Designing a nanobody against a BFN domain-containing protein

A lysine on a strand stands out in this site, because the starting nanobody meets it through a hydrogen bond, side-chain packing and a salt bridge. It belongs to our target, a BFN domain-containing protein from a Marinimicrobia bacterium. Every structure and binding effect described here is computed, not measured.

Target sequence: MKLVDIKKISHDPRSKGYLVTLKSFEDSHSIDILVGTKDAKQISLAKEGINLPRPSTHDLLLNIVDSFDIKIKKIIITDYKSSTYYSKIVLYNTSMGEIQVDCRPSDGMIISLKSEAPIYISENLFNILSIDDTPPYKVSQNIQVESTSSLKKLNKELGEAIIAEEYEIAARLRDEISALSKKSIKK

Starting nanobody: QVQLVESGGGSVQAGGSLRLSCAASGSIISKYSMGWYRQAPGKQRELVAAISRFGTKRYADFVKGRFTISRDNAKNTVYLQMNSLKPEDTAVYYCKASTLVVRSPFGTGDYWGQGTQVTVSS

Here is the predicted structure of the unmutated complex.
């Protein structure tokens, strides 16, 4: 399975929806998943850490899961059939063990962002659908890439820490990435 | 990394009351579900009370309305008010902070305090 991060959300005028870019931690490949406007808004709010005064449906779902001592292990985007993406939420608790629950990728992405659960894509699906997301460079290479290079390095180290199950290191790297991303946005 | 320090334990006569506190540092407790657990000698550690990030409270059956969990996010502290104490409540009480993820890629999982002794005499 390929570990991915939610990189960005872009409007797609042709489909009148939004593309959520999921980027591999291991290489420069990515996959775009089309979502509706309502789901894109919820993903954006979750990605920015914006909490509204009243709980959203996803906040309610997470509180129910938490209240019954159920943990989230990961989200897996498993399949693409008939123009529809399929995914699963992998849950665990001591009494029931592990179970997998069907969900839409948009809901899985929101749950991942709000709970910090990792997102994976099946290897076969990623190999079929992914593209090389290396940005083109201009001829003149005197641009300011320091922040972008630092973020890219830190995201690679974060992916390595998650794969190695070094979760304290992963937590420190995530906090560092968040702080650096805020500086980059202000520029 | 959150660090948890329990206080408020001690010795009390049966029928008495104690208020346990769990002060957190290094992180904001609003990010965590918080809980109180206890362990008596020769027994397994067991849940006493928990409070979710959204304020939903849960109690073990043996509590029977005698204990109340609460959180004060401004003081970064969780409390356990323990009333009508019984000798069988004698144990080391531990504070726990946990995330929703079994293996959080952004955390080391559950965090525990060192515990505080509660002793209830007949």
């Amino acid at each position: 399975m390929k570990l991915v991060d939610i990189k960005k959300i872009s409007h797609d005028p042709r489909s009148k929806g939004y593309l959520v870019t999921l980027k591999s931690f291991e290489d420069s490949h990515s996959i775009d998943i089309l979502v509706g406007t309502k789901d894109a808004k919820q993903i954006s709010l979750a990605k920015e850490g914006i909490n509204l005064p009243r709980p959203s449906t996803h906040d309610l779902l997470l509180n129910i899961v938490d209240s019954f001592d159920i943990k989230i292990k990961k989200i897996i985007i498993t399949d693409y059939k008939s123009s529809t993406y399929y995914s699963k939420i992998v849950l665990y608790n001591t009494s029931m063990g592990e179970i997998q629950v069907d969900c839409r990728p948009s809901d899985g992405m929101i749950i991942s962002l709000k709970s910090e659960a990792p997102i994976y894509i099946s290897e076969n699906l990623f190999n079929i659908l992914s593209i090389d997301d290396t940005p083109p460079y201009k001829v003149s290479q005197n641009i300011q890439v320091e922040s972008t290079s630092s973020l890219k390095k830190l995201n690679k180290e974060l992916g390595e820490a998650i794969i190695a199950e070094e979760y304290e290191i992963a937590a420190r790297l995530r906090d560092e990435i968040s702080a650096l991303s805020k500086k980059s946005i202000k520029k | 990394q959150v660090q948890l320090v329990e206080s408020g334990g001690g010795s009390v006569q049966a029928g008495g009351s104690l208020r346990l506190s769990c002060a957190a540092s290094g992180s904001i407790i609003s990010k965590y579900s918080m809980g109180w657990y206890r362990q008596a000698p020769g027994k397994q550690r067991e849940l006493v009370a928990a409070i979710s990030r959204f304020g939903t409270k849960r109690y073990a059956d043996f509590v029977k309305g005698r204990f109340t969990i609460s959180r004060d996010n401004a003081k970064n502290t969780v409390y356990l008010q323990m009333n009508s104490l019984k000798p069988e409540d004698t144990a080391v009480y531990y504070c726990k902070a946990s995330t929703l993820v079994v293996r959080s890629p952004f955390g080391t999982g559950d965090y525990w305090g060192q515990g505080t002794q509660v002793t209830v005499s007949s």

Numbering runs sequentially along each chain and follows no antibody scheme. At the start, the binder's CDR2 rests on a target helix around N63, while CDR3 pairs its backbone with target I72, beside that lysine, K71. Each mutant is made from the best binder so far, the baseline, and compared with it.

Mutant 1. Following T56V/S104G, the complex is predicted to be less stable. In CDR2, T56 hydrogen-bonds to target N63; in CDR3, S104 only grazes target E116 and Y167. The mutant cannot be placed reliably. Valine keeps threonine's shape but lacks its hydroxyl, a plausible cost, although the glycine may also contribute.

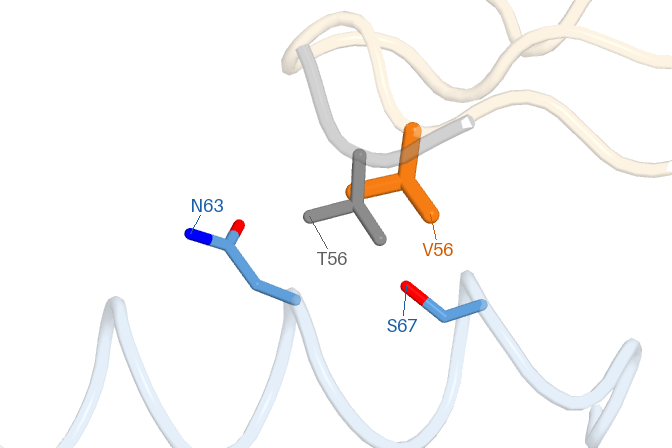
T56V beside target N63 and S67, with the old side chain in gray, the new one in orange and target residues in blue. These views use one predicted model apiece and draw its polar contacts as dashes; the text goes by what most predictions agree on, which may be fewer bonds.

Mutant 2. The S33V/V102A mutant looks like a worse binder than the baseline in the prediction. S33 in CDR1 brushes target D66, while V102 in CDR3 rests against target K71 and pairs with the I72 backbone. Alanine offers less packing surface, but the new pose is uncertain and neither mutation can be singled out.

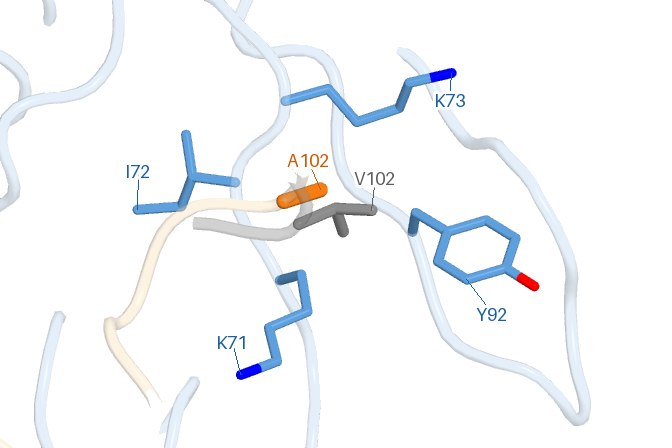
V102A with target K71, I72, K73 and Y92.

Mutant 3. Against the baseline, P105A/T108R loses on predicted affinity. Both lie in CDR3, where P105 leans on target P118 and T108 has no lasting contact. No dependable pose emerges. Removing proline may loosen the loop, though the arginine could equally be responsible.

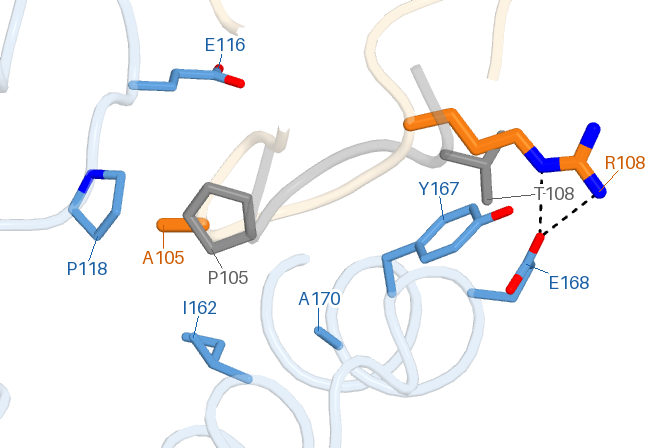
P105A/T108R with target residues including E116, P118 and Y167.

Mutant 4. Following F54M, the modelled complex is more stable. In CDR2, phenylalanine lies against target D59 and N63; methionine keeps both contacts and also reaches target P55. Binder R53 gains a salt bridge to target D66. A flexible side chain probably fits this polar helix better than a rigid ring. This mutant becomes the baseline.

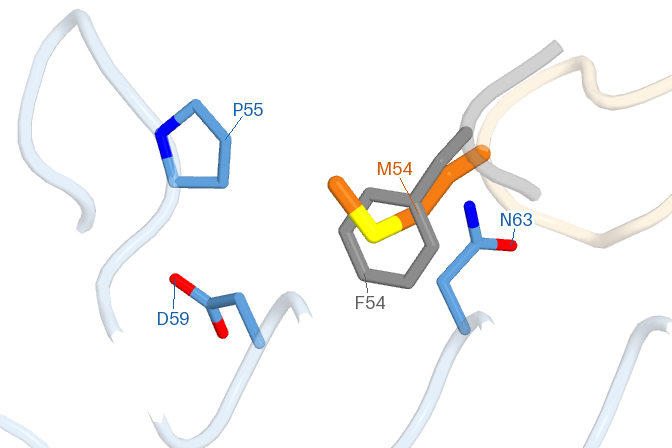
F54M with target P55, D59 and N63.

Mutant 5. The L100V mutant is predicted to be a far worse binder than the baseline. L100 in CDR3 nestles among target L62, D66 and I72, and pairs its backbone with I72. The mutant has no trustworthy pose. Valine, shorter and branched nearer the backbone, probably cannot fill this space between helix and strand.

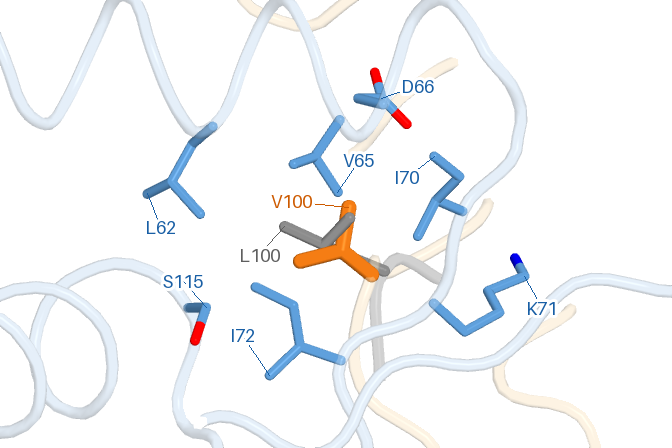
L100V with target residues including L62, D66 and I72.

Mutant 6. Against the baseline, S33R/V102P wins on predicted affinity. Where serine only skims target D66, arginine lies along D66 and D69, hydrogen-bonds to the D66 and S67 backbones, and forms a salt bridge with D69. Binder K96 also gains a bridge to target D69. At binder position 102, proline stays against target K71 and K73 but loses Y92 and, having no amide hydrogen, the backbone bond to I72. Charge pairing plausibly outweighs those losses, but the mutations are not tested apart. Both enter the baseline.

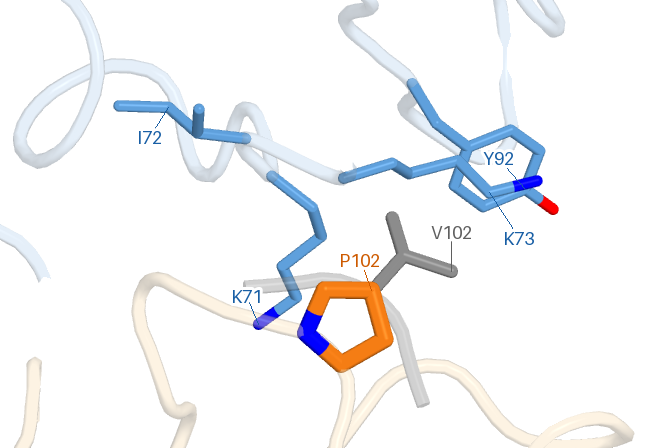
V102P with target K71, I72, K73 and Y92.

Mutant 7. Following R53W/P105V, the computed complex is far less stable. Binder R53 holds target D66 by a salt bridge and a backbone hydrogen bond, whereas P105 now only grazes target E165 and Y167. The new pose is unresolved. Tryptophan cannot replace the charge, a likely cost, though the valine's share is unknown.

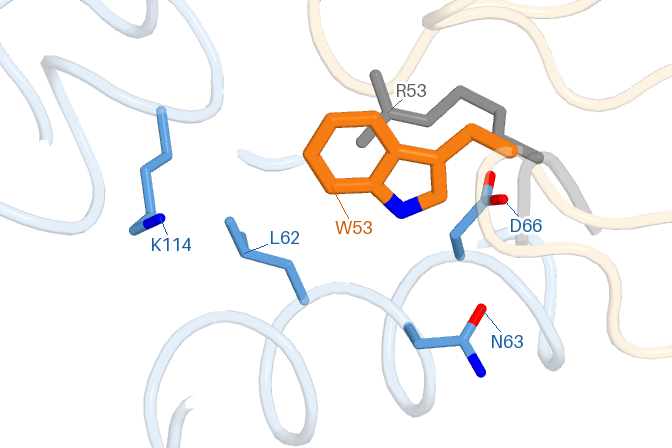
R53W with target L62, N63, D66 and K114.

Mutant 8. As modelled, R33Y looks like a much worse binder than the baseline. It removes the arginine that engages target D66, S67 and D69, and no reliable pose remains. Tyrosine is large and can hydrogen-bond, but it is neutral, so this single mutation suggests that the acidic patch needs arginine's charged tip.

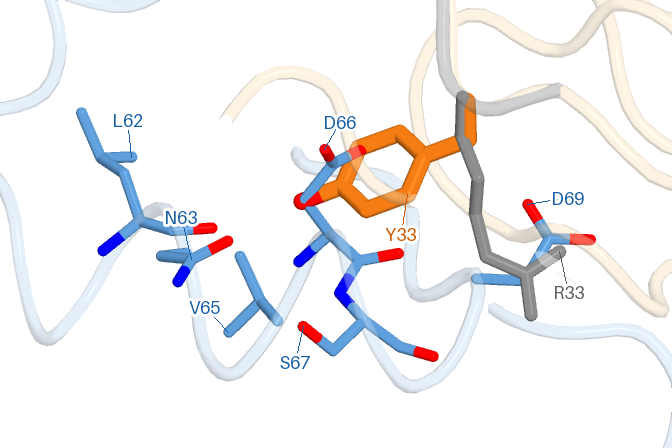
R33Y laid onto the earlier design's pose, with target residues including D66, S67 and D69.

Mutant 9. Against the baseline, R33N/P105K loses heavily on predicted affinity. The mutant cannot be positioned with confidence. Binder P105 has only glancing contacts to lose, so suspicion falls on asparagine, which is short and cannot keep the salt bridge to target D69. An effect of the lysine remains possible.

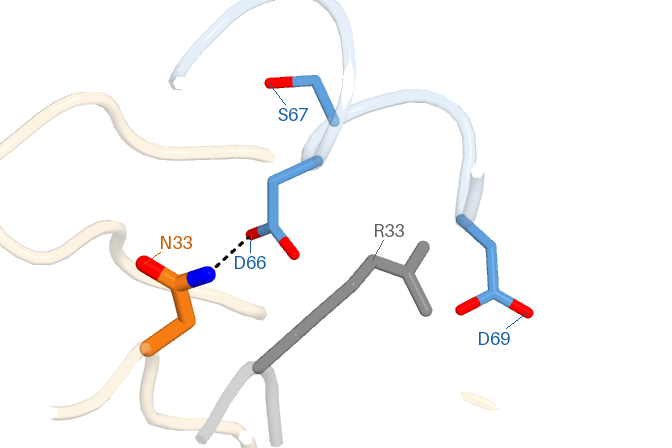
R33N with target D66, S67 and D69.

Mutant 10. Following S52G, the predicted complex is much less stable. This CDR2 serine hydrogen-bonds to target N63, whereas glycine merely brushes target D66. The pose shifts: binder R53 loses its bonds to target D66, and R33 gains a bridge to D66 but stops lying against D69. New contacts from binder P105 and F106 to target I162 and P118 do not compensate. The serine hydroxyl seems to hold CDR2 in register.

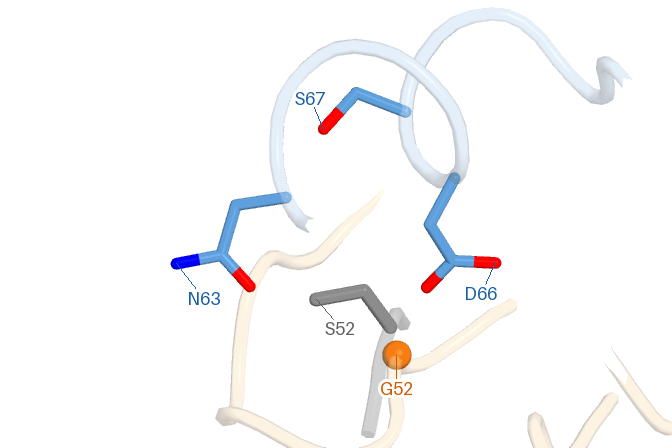
S52G with target N63, D66 and S67.

Mutant 11. The R53K mutant is expected to bind far worse than the baseline. Lysine keeps the backbone hydrogen bond to target D66 but loses the salt bridge. Positive charge alone appears insufficient here: arginine's longer reach and flat guanidinium group probably suit this carboxylate better.

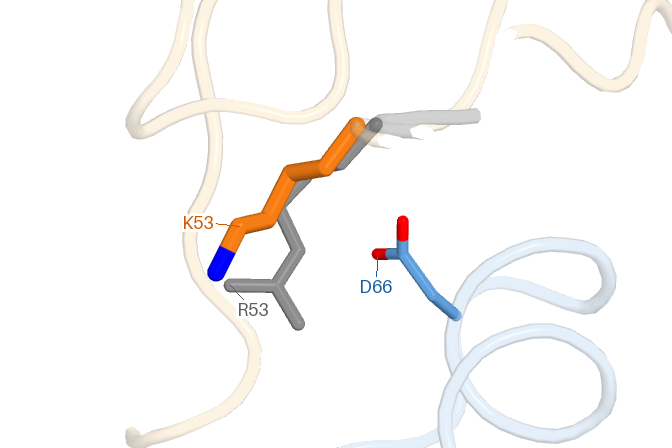
R53K with target D66.

Mutant 12. Against the baseline, R58K/S98Y falls far behind on computed affinity. R58 in CDR2 lightly touches target S67 and F68, as S98 in CDR3 does target D69 and K71. The mutant's pose is uncertain. Tyrosine might crowd the interface, but these faint contacts do not explain so large a loss.

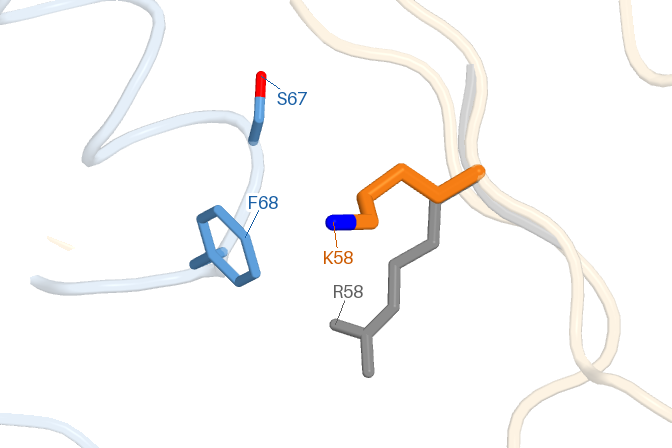
R58K laid onto the earlier design's pose, with target S67 and F68.

Mutant 13. Following T99P/F106N, the complex is predicted to be more stable. In CDR3, position 99 keeps its backbone hydrogen bond to target K71, and position 106 has no persistent contact before or after. Binder K31, P102 and Y111 lose contacts with target D175, K73 and E168, respectively. The contacts do not account for the gain; proline may stiffen the loop, or asparagine may suit an exposed position. Both mutations join the baseline.

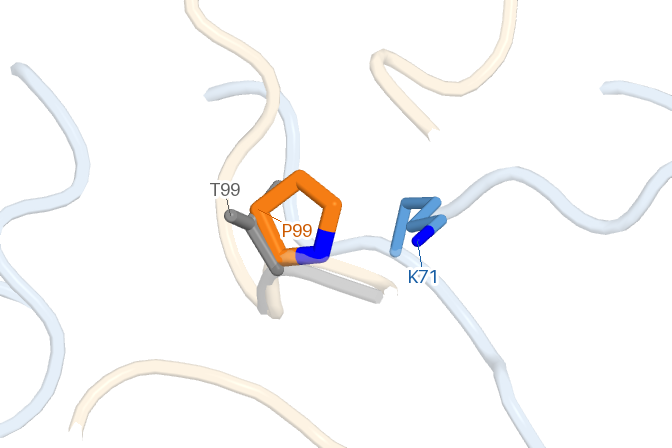
T99P with target K71.

Mutant 14. In the prediction, R33T/P105W looks like a far worse binder than the baseline. Threonine only grazes target D66, giving up arginine's hydrogen bonds and bridge to D69, and tryptophan loses proline's faint touch on target K73. Binder R53 loses its backbone bond to target D66, while L100 trades target D66 for S115. The missing arginine is again the likely cause, though it is not isolated here.

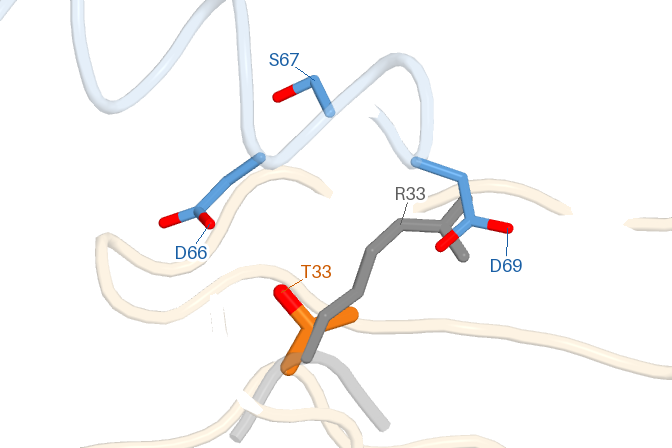
R33T with target D66, S67 and D69.

Mutant 15. Against the baseline, S98K/P105W loses by a wide margin on predicted affinity. Binder S98 skims target D69 and K71, P105 skims target K73, and the mutant has no dependable pose. Both larger residues tried at 98 accompany large losses, hinting at limited room, but each comes with a second mutation.

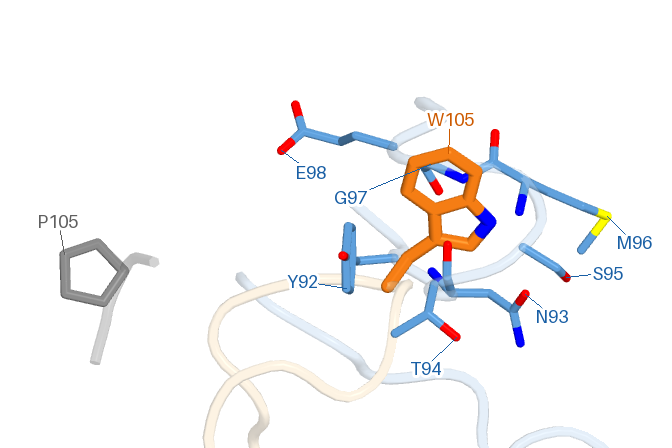
P105W laid onto the earlier design's pose, with target residues Y92 through E98.

Mutant 16. Following T56Y, the modelled complex is less stable. Tyrosine rests against target N63 in place of threonine's hydrogen bond, and binder S52 loses its own bond to N63. Together with the earlier valine, this suggests that the position needs a hydroxyl close to the backbone.

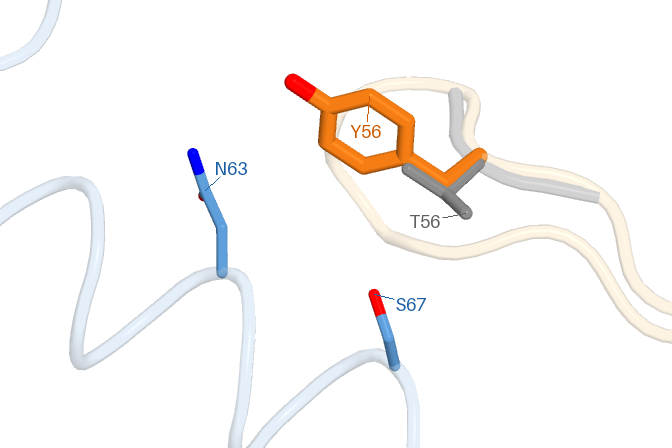
T56Y with target N63 and S67, the old binder laid onto the new pose.

The best design is mutant 13, which carries S33R/F54M/T99P/V102P/F106N. It is predicted to bind far better than the start, and its interface is modelled with confidence.

Final nanobody: QVQLVESGGGSVQAGGSLRLSCAASGSIISKYRMGWYRQAPGKQRELVAAISRMGTKRYADFVKGRFTISRDNAKNTVYLQMNSLKPEDTAVYYCKASPLVPRSPNGTGDYWGQGTQVTVSS

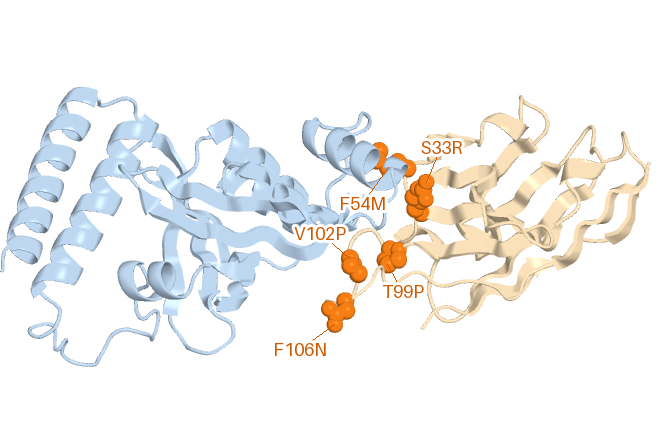
The whole final complex, with the target in pale blue, the binder in pale orange and side chains that differ from the start as orange spheres.

What does this target want? At its acidic D66 and D69, the predictions favor arginines at binder positions 33 and 53, supported by K96. Around target N63, they favor small hydroxyl side chains at binder 52 and 56, with a flexible methionine at 54.

Along the target's strand, they favor binder L100 filling the gap beside the helix and pairing with target I72, while V101 covers target S115 to A117. Target K71 is met by binder P99, P102, T108 and the salt-bridging D110. The prolines fit, although neither is tested alone.

The predictions argue against replacing either arginine, shortening L100, or losing the small hydroxyl residues, and more tentatively against bulk at binder 98. Even mutations as conservative as R53K and L100V carry a large predicted cost.